Target, an invertebrate-type lysozyme from Neoheterodontei: METVSVEEGLDFAPGMVSQKCLLCMCKLESGGCKPIGCRMDVGSLSCGYFQIKQPYWIDCGKPGKDWKSCSNDINCSSKCVQQYMKRYATHYRCPLNCEGFAREHNGGPNGCHSSRTLKYWELLQKIPGCKGVKFS

Starting design, a 70-residue minibinder: MTKAESFAFFARISVDLLKGEASEESKRLLRALRDARTEEEQKAFAKKHNLEDYDAPIARKLARYALAQQ

In silico complex, binder last:
Amino acid sequence: METVSVEEGLDFAPGMVSQKCLLCMCKLESGGCKPIGCRMDVGSLSCGYFQIKQPYWIDCGKPGKDWKSCSNDINCSSKCVQQYMKRYATHYRCPLNCEGFAREHNGGPNGCHSSRTLKYWELLQKIPGCKGVKFS
Amino acid sequence: MTKAESFAFFARISVDLLKGEASEESKRLLRALRDARTEEEQKAFAKKHNLEDYDAPIARKLARYALAQQ
Repeated sequence: METVSVEEGLDFAPGMVSQKCLLCMCKLESGGCKPIGCRMDVGSLSCGYFQIKQPYWIDCGKPGKDWKSCSNDINCSSKCVQQYMKRYATHYRCPLNCEGFAREHNGGPNGCHSSRTLKYWELLQKIPGCKGVKFS
Repeated sequence: MTKAESFAFFARISVDLLKGEASEESKRLLRALRDARTEEEQKAFAKKHNLEDYDAPIARKLARYALAQQ
């Protein structure tokens, strides 16, 4: 019996991105889906459950009180991901599945079509329980 | 080691760690990858380990997850 079933009971914000896809992204980004605060990464800060950078938070509509507090709140940060994908995954004609969303998250605008984001998708599927999450 | 080879190598040893099959040397290497956060530290890590070009931010994500499960 997988312990992941308890974590699958966590309520991420609803939207185009499935709860399972968000869980896998959350696990990869924050080392187990945790409010890890901000980490400096390649010259800029990435924050929280989904390691959201400030421009991403602005692009998703600035939910919550501010970027950092939103990024460290599971409901706000997942809402940001959902709003980002509703706005930009459709605009860039991403496949509307977990692969498309995960690659868009990693690569930003047009990231779902960039060869550089294929490695992110490969790594995401190595998280236990996340292989084959593409169709969720 | 090429960019493609280094990515595959770090992904593999991260998976080995998740399975409880990583050597002590692999664990040490994954911790060093996790801890090389600044650009200068990442360049030093790459030079020390003869890496031609690697995607440290992406490779570090799985390493961080695997180490956190210990």

The site spans two helical stretches of the target, around Leu28 and Glu29 and from Lys119 to Lys126, along with nearby loops and a strand carrying Arg39 to Asp41. All structures and outcomes described here are computed predictions, and none comes from an experiment.

## Round 1: Y65W

Binder Tyr65, in helix 4, rests against target Lys27, Gly31, Gly32, Ile127 and Pro128. What does Y65W do?

Predicted binding is greatly reduced. The binder has no reliable placement, perhaps because the larger ring cannot fit against the glycine loop. The starting sequence remains the working design.

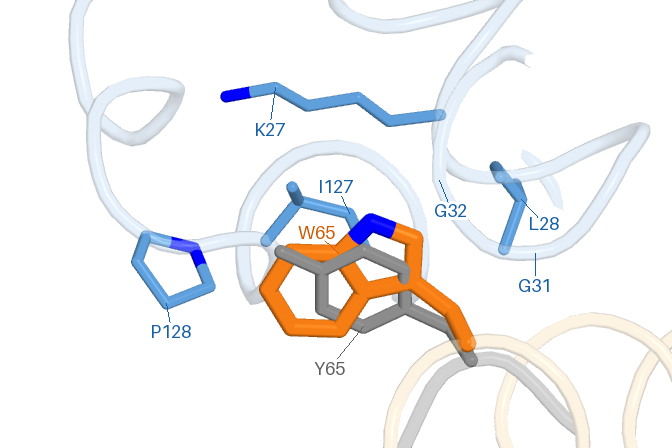
Y65W beside target Lys27, Gly31, Gly32 and Ile127, with the old side chain gray, the new one orange and target residues blue. These views use one predicted model apiece and draw its polar contacts as dashes; the text counts only contacts that most of the models share.

## Round 2: K61F

In helix 4, binder Lys61 touches target Leu28 and Tyr120 and forms a salt bridge with Glu29. How does K61F fare?

It is computed to be strongly unfavorable, so Lys61 stays. No dependable pose emerges. Phenylalanine offers nonpolar surface but probably leaves Glu29 without a charge partner.

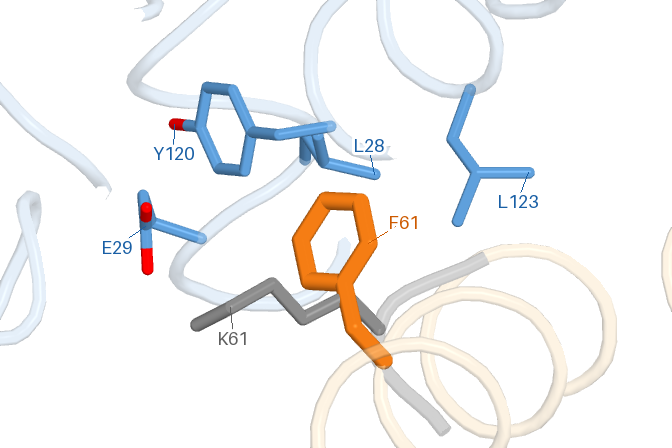
K61F overlaid on the earlier pose, near target Leu28, Glu29 and Tyr120.

## Round 3: I58R

Binder Ile58, also in helix 4, lies against target Lys119 and Leu123. What follows from I58R?

The predicted effect is strongly negative, and the mutation is dropped. The binding geometry becomes uncertain. Arginine plausibly suits neither the nonpolar Leu123 nor the positive Lys119.

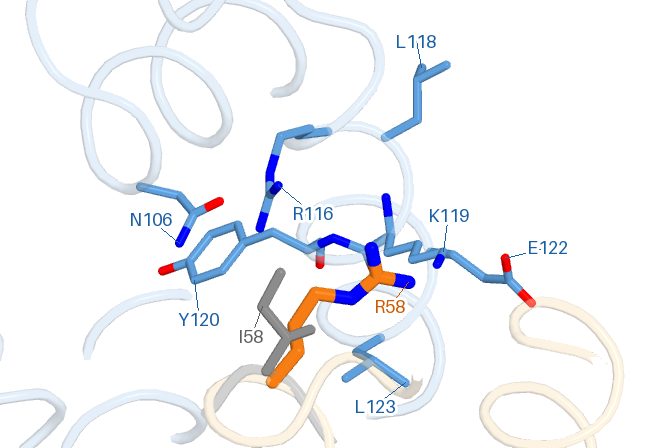
I58R overlaid on the earlier pose, near target Lys119, Tyr120 and Leu123.

## Round 4: F7D

From helix 1, binder Phe7 covers target Lys119, Glu122 and Leu123. What happens with F7D?

The mutation is predicted to be highly deleterious, and Phe7 is retained. Asp7 makes no lasting contact, although binder Ile58 now reaches target Tyr120. A short acid likely gives up the ring's packing and may be repelled by Glu122.

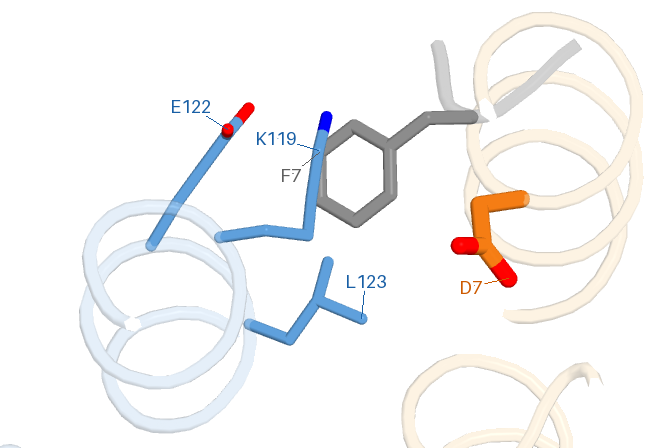
F7D with target Lys119, Glu122 and Leu123.

## Round 5: Y65E

Binder Tyr65 lays its ring on the target loops bearing Gly31 and Ile127. How does Y65E compare?

Predicted binding is sharply reduced, leaving the working design as it was. The complex cannot be modelled with confidence. A charged carboxylate is probably a poor substitute for a flat ring on this surface.

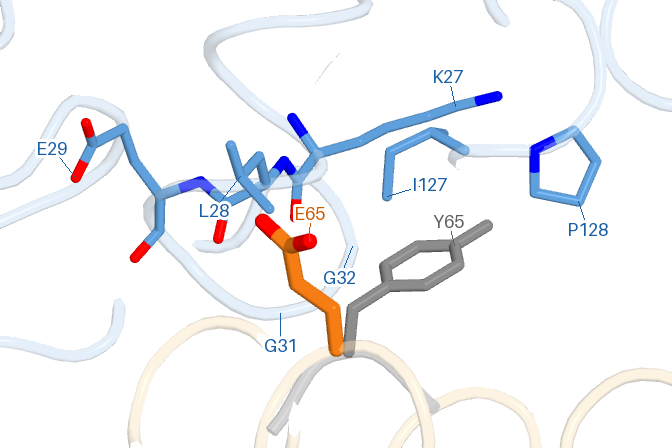
Y65E overlaid on the earlier pose, near target Gly31, Gly32, Ile127 and Pro128.

## Round 6: I58K

What if I58K replaces the binder isoleucine that meets target Lys119 and Leu123?

This is computed to be very unfavorable, and Ile58 stays. The binder finds no convincing position. As with arginine, the likely cost is a positive charge placed in a nonpolar contact beside a target lysine.

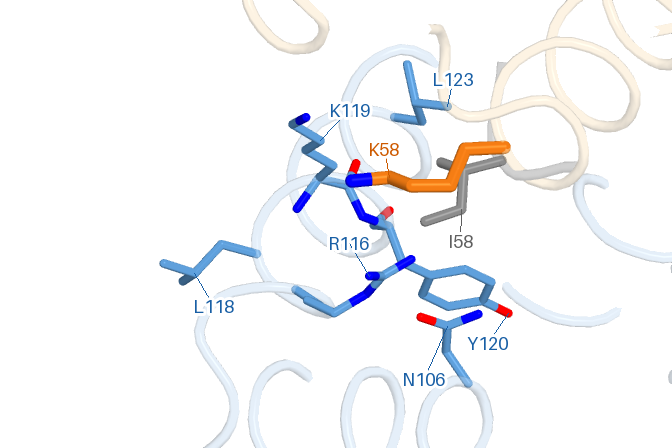
I58K overlaid on the earlier pose, near target Lys119, Tyr120 and Leu123.

## Round 7: Y65Q

Y65Q puts a neutral amide where binder Tyr65 meets target Lys27 and the neighboring loops. What is the result?

The predicted effect is large and negative, so tyrosine is kept. No trustworthy pose results. Since a larger ring, an acid and an amide all fare poorly, tyrosine's particular size and shape appear to matter.

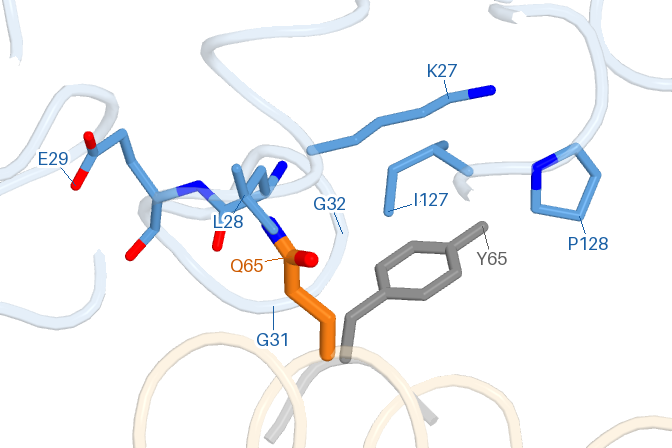
Y65Q overlaid on the earlier pose, near target Lys27, Gly31, Gly32 and Ile127.

## Round 8: K61V

Binder Lys61 runs along target Leu28 and Tyr120 and pairs with Glu29. What does K61V change?

Predicted binding is much reduced, and the mutation is discarded. The binder's placement is unresolved. Valine, like phenylalanine, cannot form the salt bridge, which suggests a shared cause.

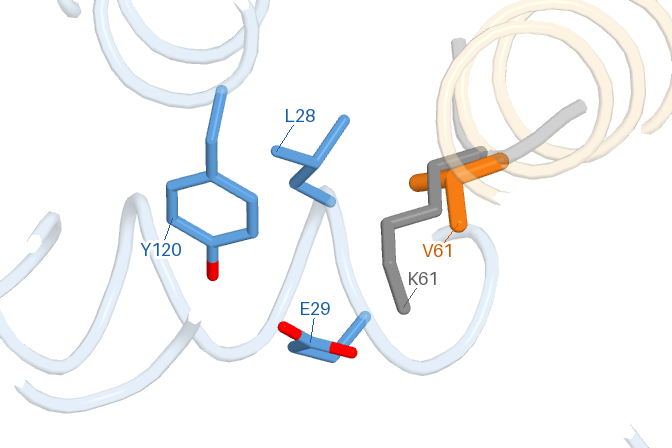
K61V overlaid on the earlier pose, near target Leu28, Glu29 and Tyr120.

## Round 9: R60P

Binder Arg60, in helix 4, only grazes target Asp41. How does R60P fare?

It is computed to be favorable and enters the working design. Pro60 has no persistent target contact. Elsewhere, binder Ala11 meets target Lys126 and binder Ile58 meets target Tyr120, while binder Tyr65 loses target Pro128 and binder Arg64 nears the like-charged target Arg39. Proline usually disturbs a helix and may shift this one, but the contacts do not clearly explain the gain.

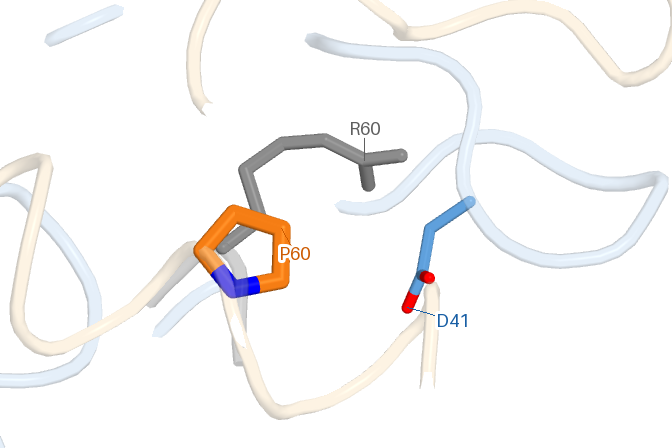
R60P with target Asp41.

## Round 10: I58M

Binder Ile58 now sits against target Lys119, Tyr120 and Leu123. What does I58M do?

Predicted binding is essentially unchanged, and the working design keeps isoleucine. Met58 touches the same residues. Set beside the arginine and lysine variants, this suggests that nonpolar character matters more here than exact shape.

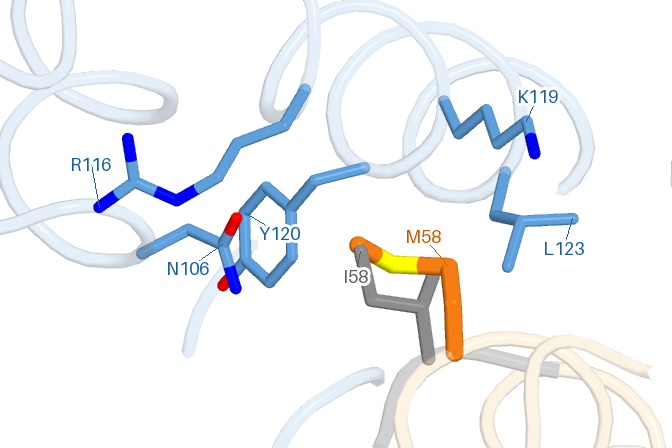
I58M with target Lys119, Tyr120 and Leu123.

## Round 11: K61V

With Pro60 next to it, binder Lys61 still contacts target Leu28 and Tyr120 and bridges to Glu29. How does K61V behave in this setting?

It is again predicted to be severely deleterious and is not adopted. There is no reliable pose to inspect, but the need for a long, positive side chain seems to hold in both backgrounds.

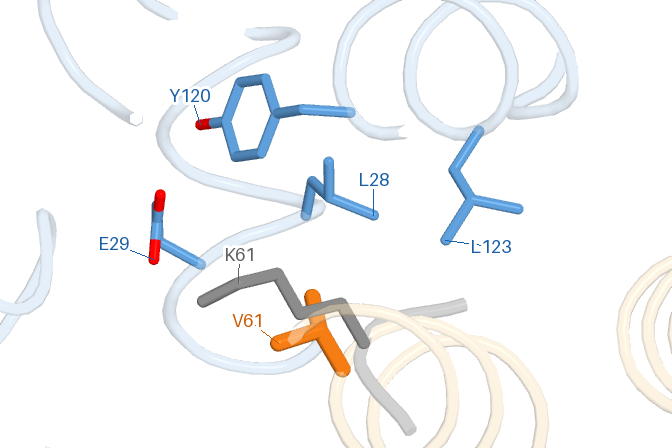
K61V overlaid on the earlier pose, near target Leu28, Glu29, Tyr120 and Leu123.

## Round 12: P57S

Binder Pro57, early in helix 4, leans on target Val42. What follows from P57S?

Predicted binding is improved, and Ser57 is carried forward. The serine only brushes target Asp41 and Val42. However, binder Glu52 gains a salt bridge to target Lys119, and binder Tyr54 hydrogen-bonds to target Asn106 and the backbone of Arg116. Removing a rigid proline may let this end of the helix settle against the target.

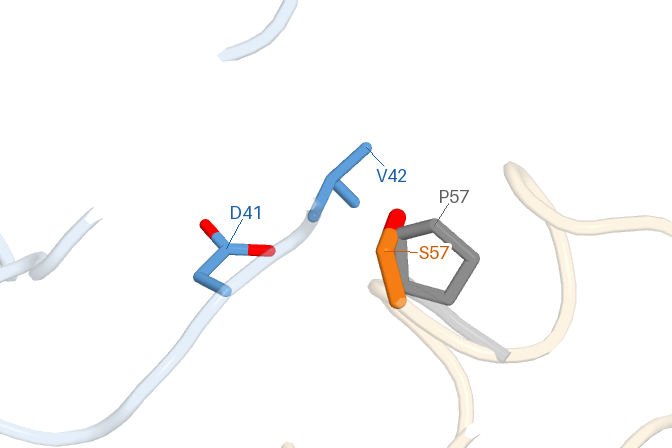
P57S with target Asp41 and Val42.

## Round 13: P60R

Binder Pro60 holds no stable contact with the target. What happens when P60R restores arginine, now alongside Ser57?

The predicted effect is positive, and the working design takes Arg60. The arginine just skims target Asp41, while binder Ser57 now hydrogen-bonds to that aspartate. Binder Ala11 reaches target Leu123, binder Tyr54 trades its backbone partner from target Arg116 to Asn106, and binder Glu52 loses its salt bridge. The preference at position 60 apparently depends on position 57, perhaps through the shape of the helix.

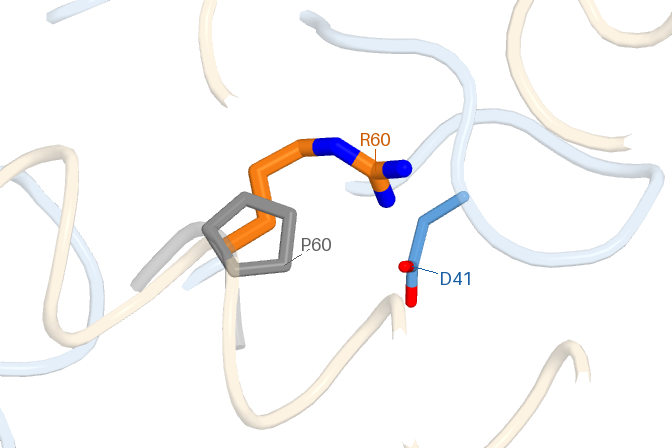
P60R with target Asp41.

## Round 14: R64S

Binder Arg64, in helix 4, hydrogen-bonds to the backbone of target Glu29, touches Gly31 and lies near the positive Arg39. How does R64S compare?

The mutation is predicted to be neutral, so Arg64 stays. Ser64 makes no consistent contact. The lost interactions and the relief of charge repulsion may roughly cancel.

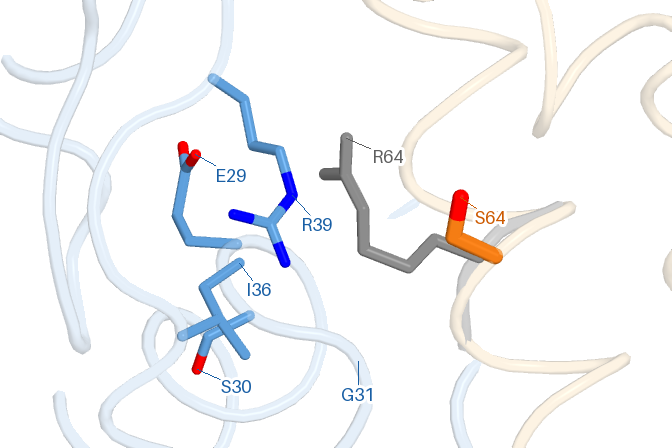
R64S with target Glu29, Gly31 and Arg39.

## Round 15: R37L

Arg37, in a binder loop, sits close to the like charge of target Arg39. What does R37L do?

Predicted binding is about the same, and the mutation is not kept. Leu37 lightly touches target Met40, and binder Ala11 loses contact with target Leu123. The two arginines probably repel only weakly, perhaps because water screens them.

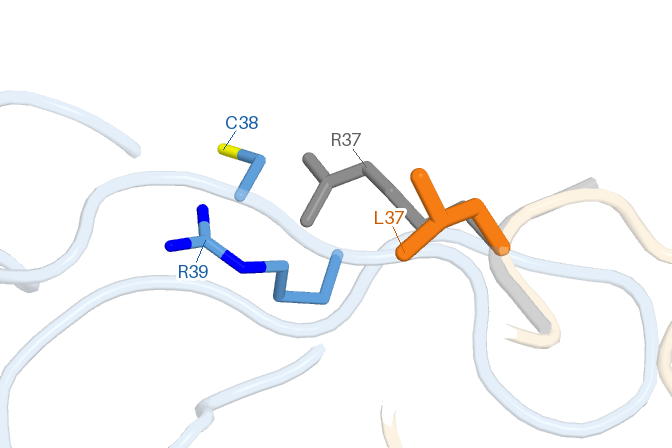
R37L with target Cys38 and Arg39.

## Round 16: D55N

Binder Asp55, in helix 4, rests on target Lys119 and forms a salt bridge with it. What is the effect of D55N?

It is computed to be neutral, and Asp55 remains. Asn55 keeps the packing without the salt bridge, suggesting that this ion pair contributes little.

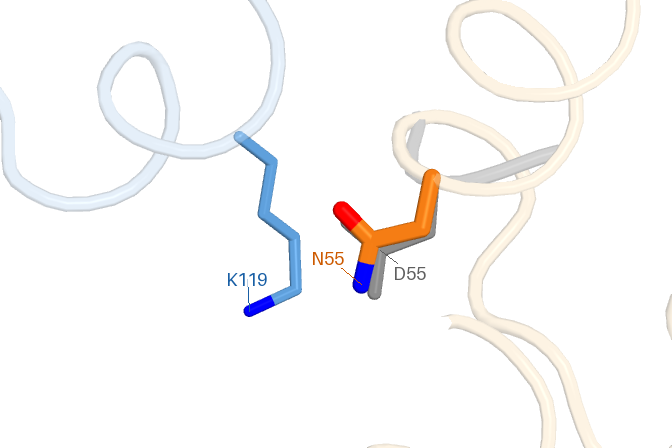
D55N with target Lys119.

## Round 17: K61R

Binder Lys61 lies against target Leu28 and Tyr120 while pairing with Glu29. How does K61R fare?

The predicted effect is negligible, and lysine is retained. Arg61 keeps Leu28, loses Tyr120 and forms salt bridges with both target Glu29 and Asp41. Binder Arg64 also gains contact with target Ser30 and Ile36. Preserving a long, positive side chain likely explains the tolerance, though the added contacts bring no net gain.

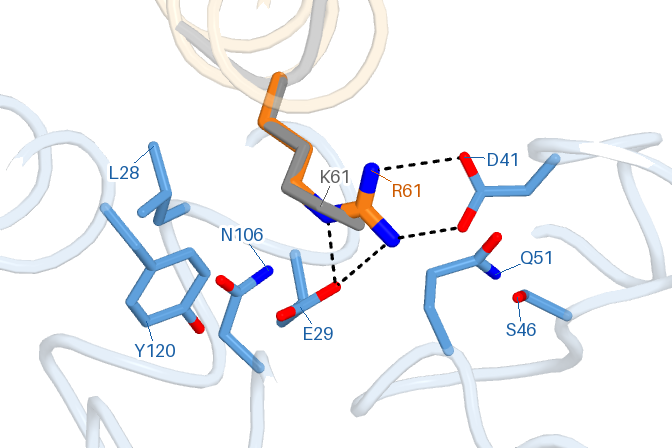
K61R with target Leu28, Glu29, Asp41 and Tyr120.

## The resulting design

The best design overall: MTKAESFAFFARISVDLLKGEASEESKRLLRALRDARTEEEQKAFAKKHNLEDYDASIARKLARYALAQQ

It differs from the start only by P57S, since position 60 returns to arginine. Its predicted binding is greatly improved over the start, and its interface is modelled with confidence.

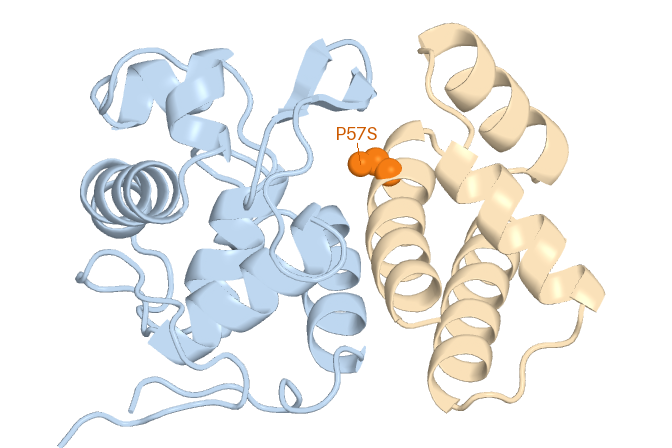
The final complex, with the target pale blue, the binder pale orange and the P57S side chain as orange spheres.

The predictions favor an interface carried by binder helix 4 with support from helix 1. Position 65 prefers tyrosine against the target's Gly31 and Ile127 loops. Position 61 calls for lysine or arginine to pair with target Glu29, and position 58 for a nonpolar side chain, isoleucine or methionine, on target Lys119, Tyr120 and Leu123. Binder Phe7 covers the same target helix. Serine is favored over proline at 57, where it can hydrogen-bond to target Asp41, and with that serine present, arginine is favored over proline at 60. Binder Tyr54 and Leu62 also make contacts but are untested, while positions 37, 55 and 64 tolerate the mutations tried.

The changes to avoid, by these predictions, are a positive charge at 58, aspartate at 7, a nonpolar residue at 61, and a bulkier ring or a flexible polar side chain at 65.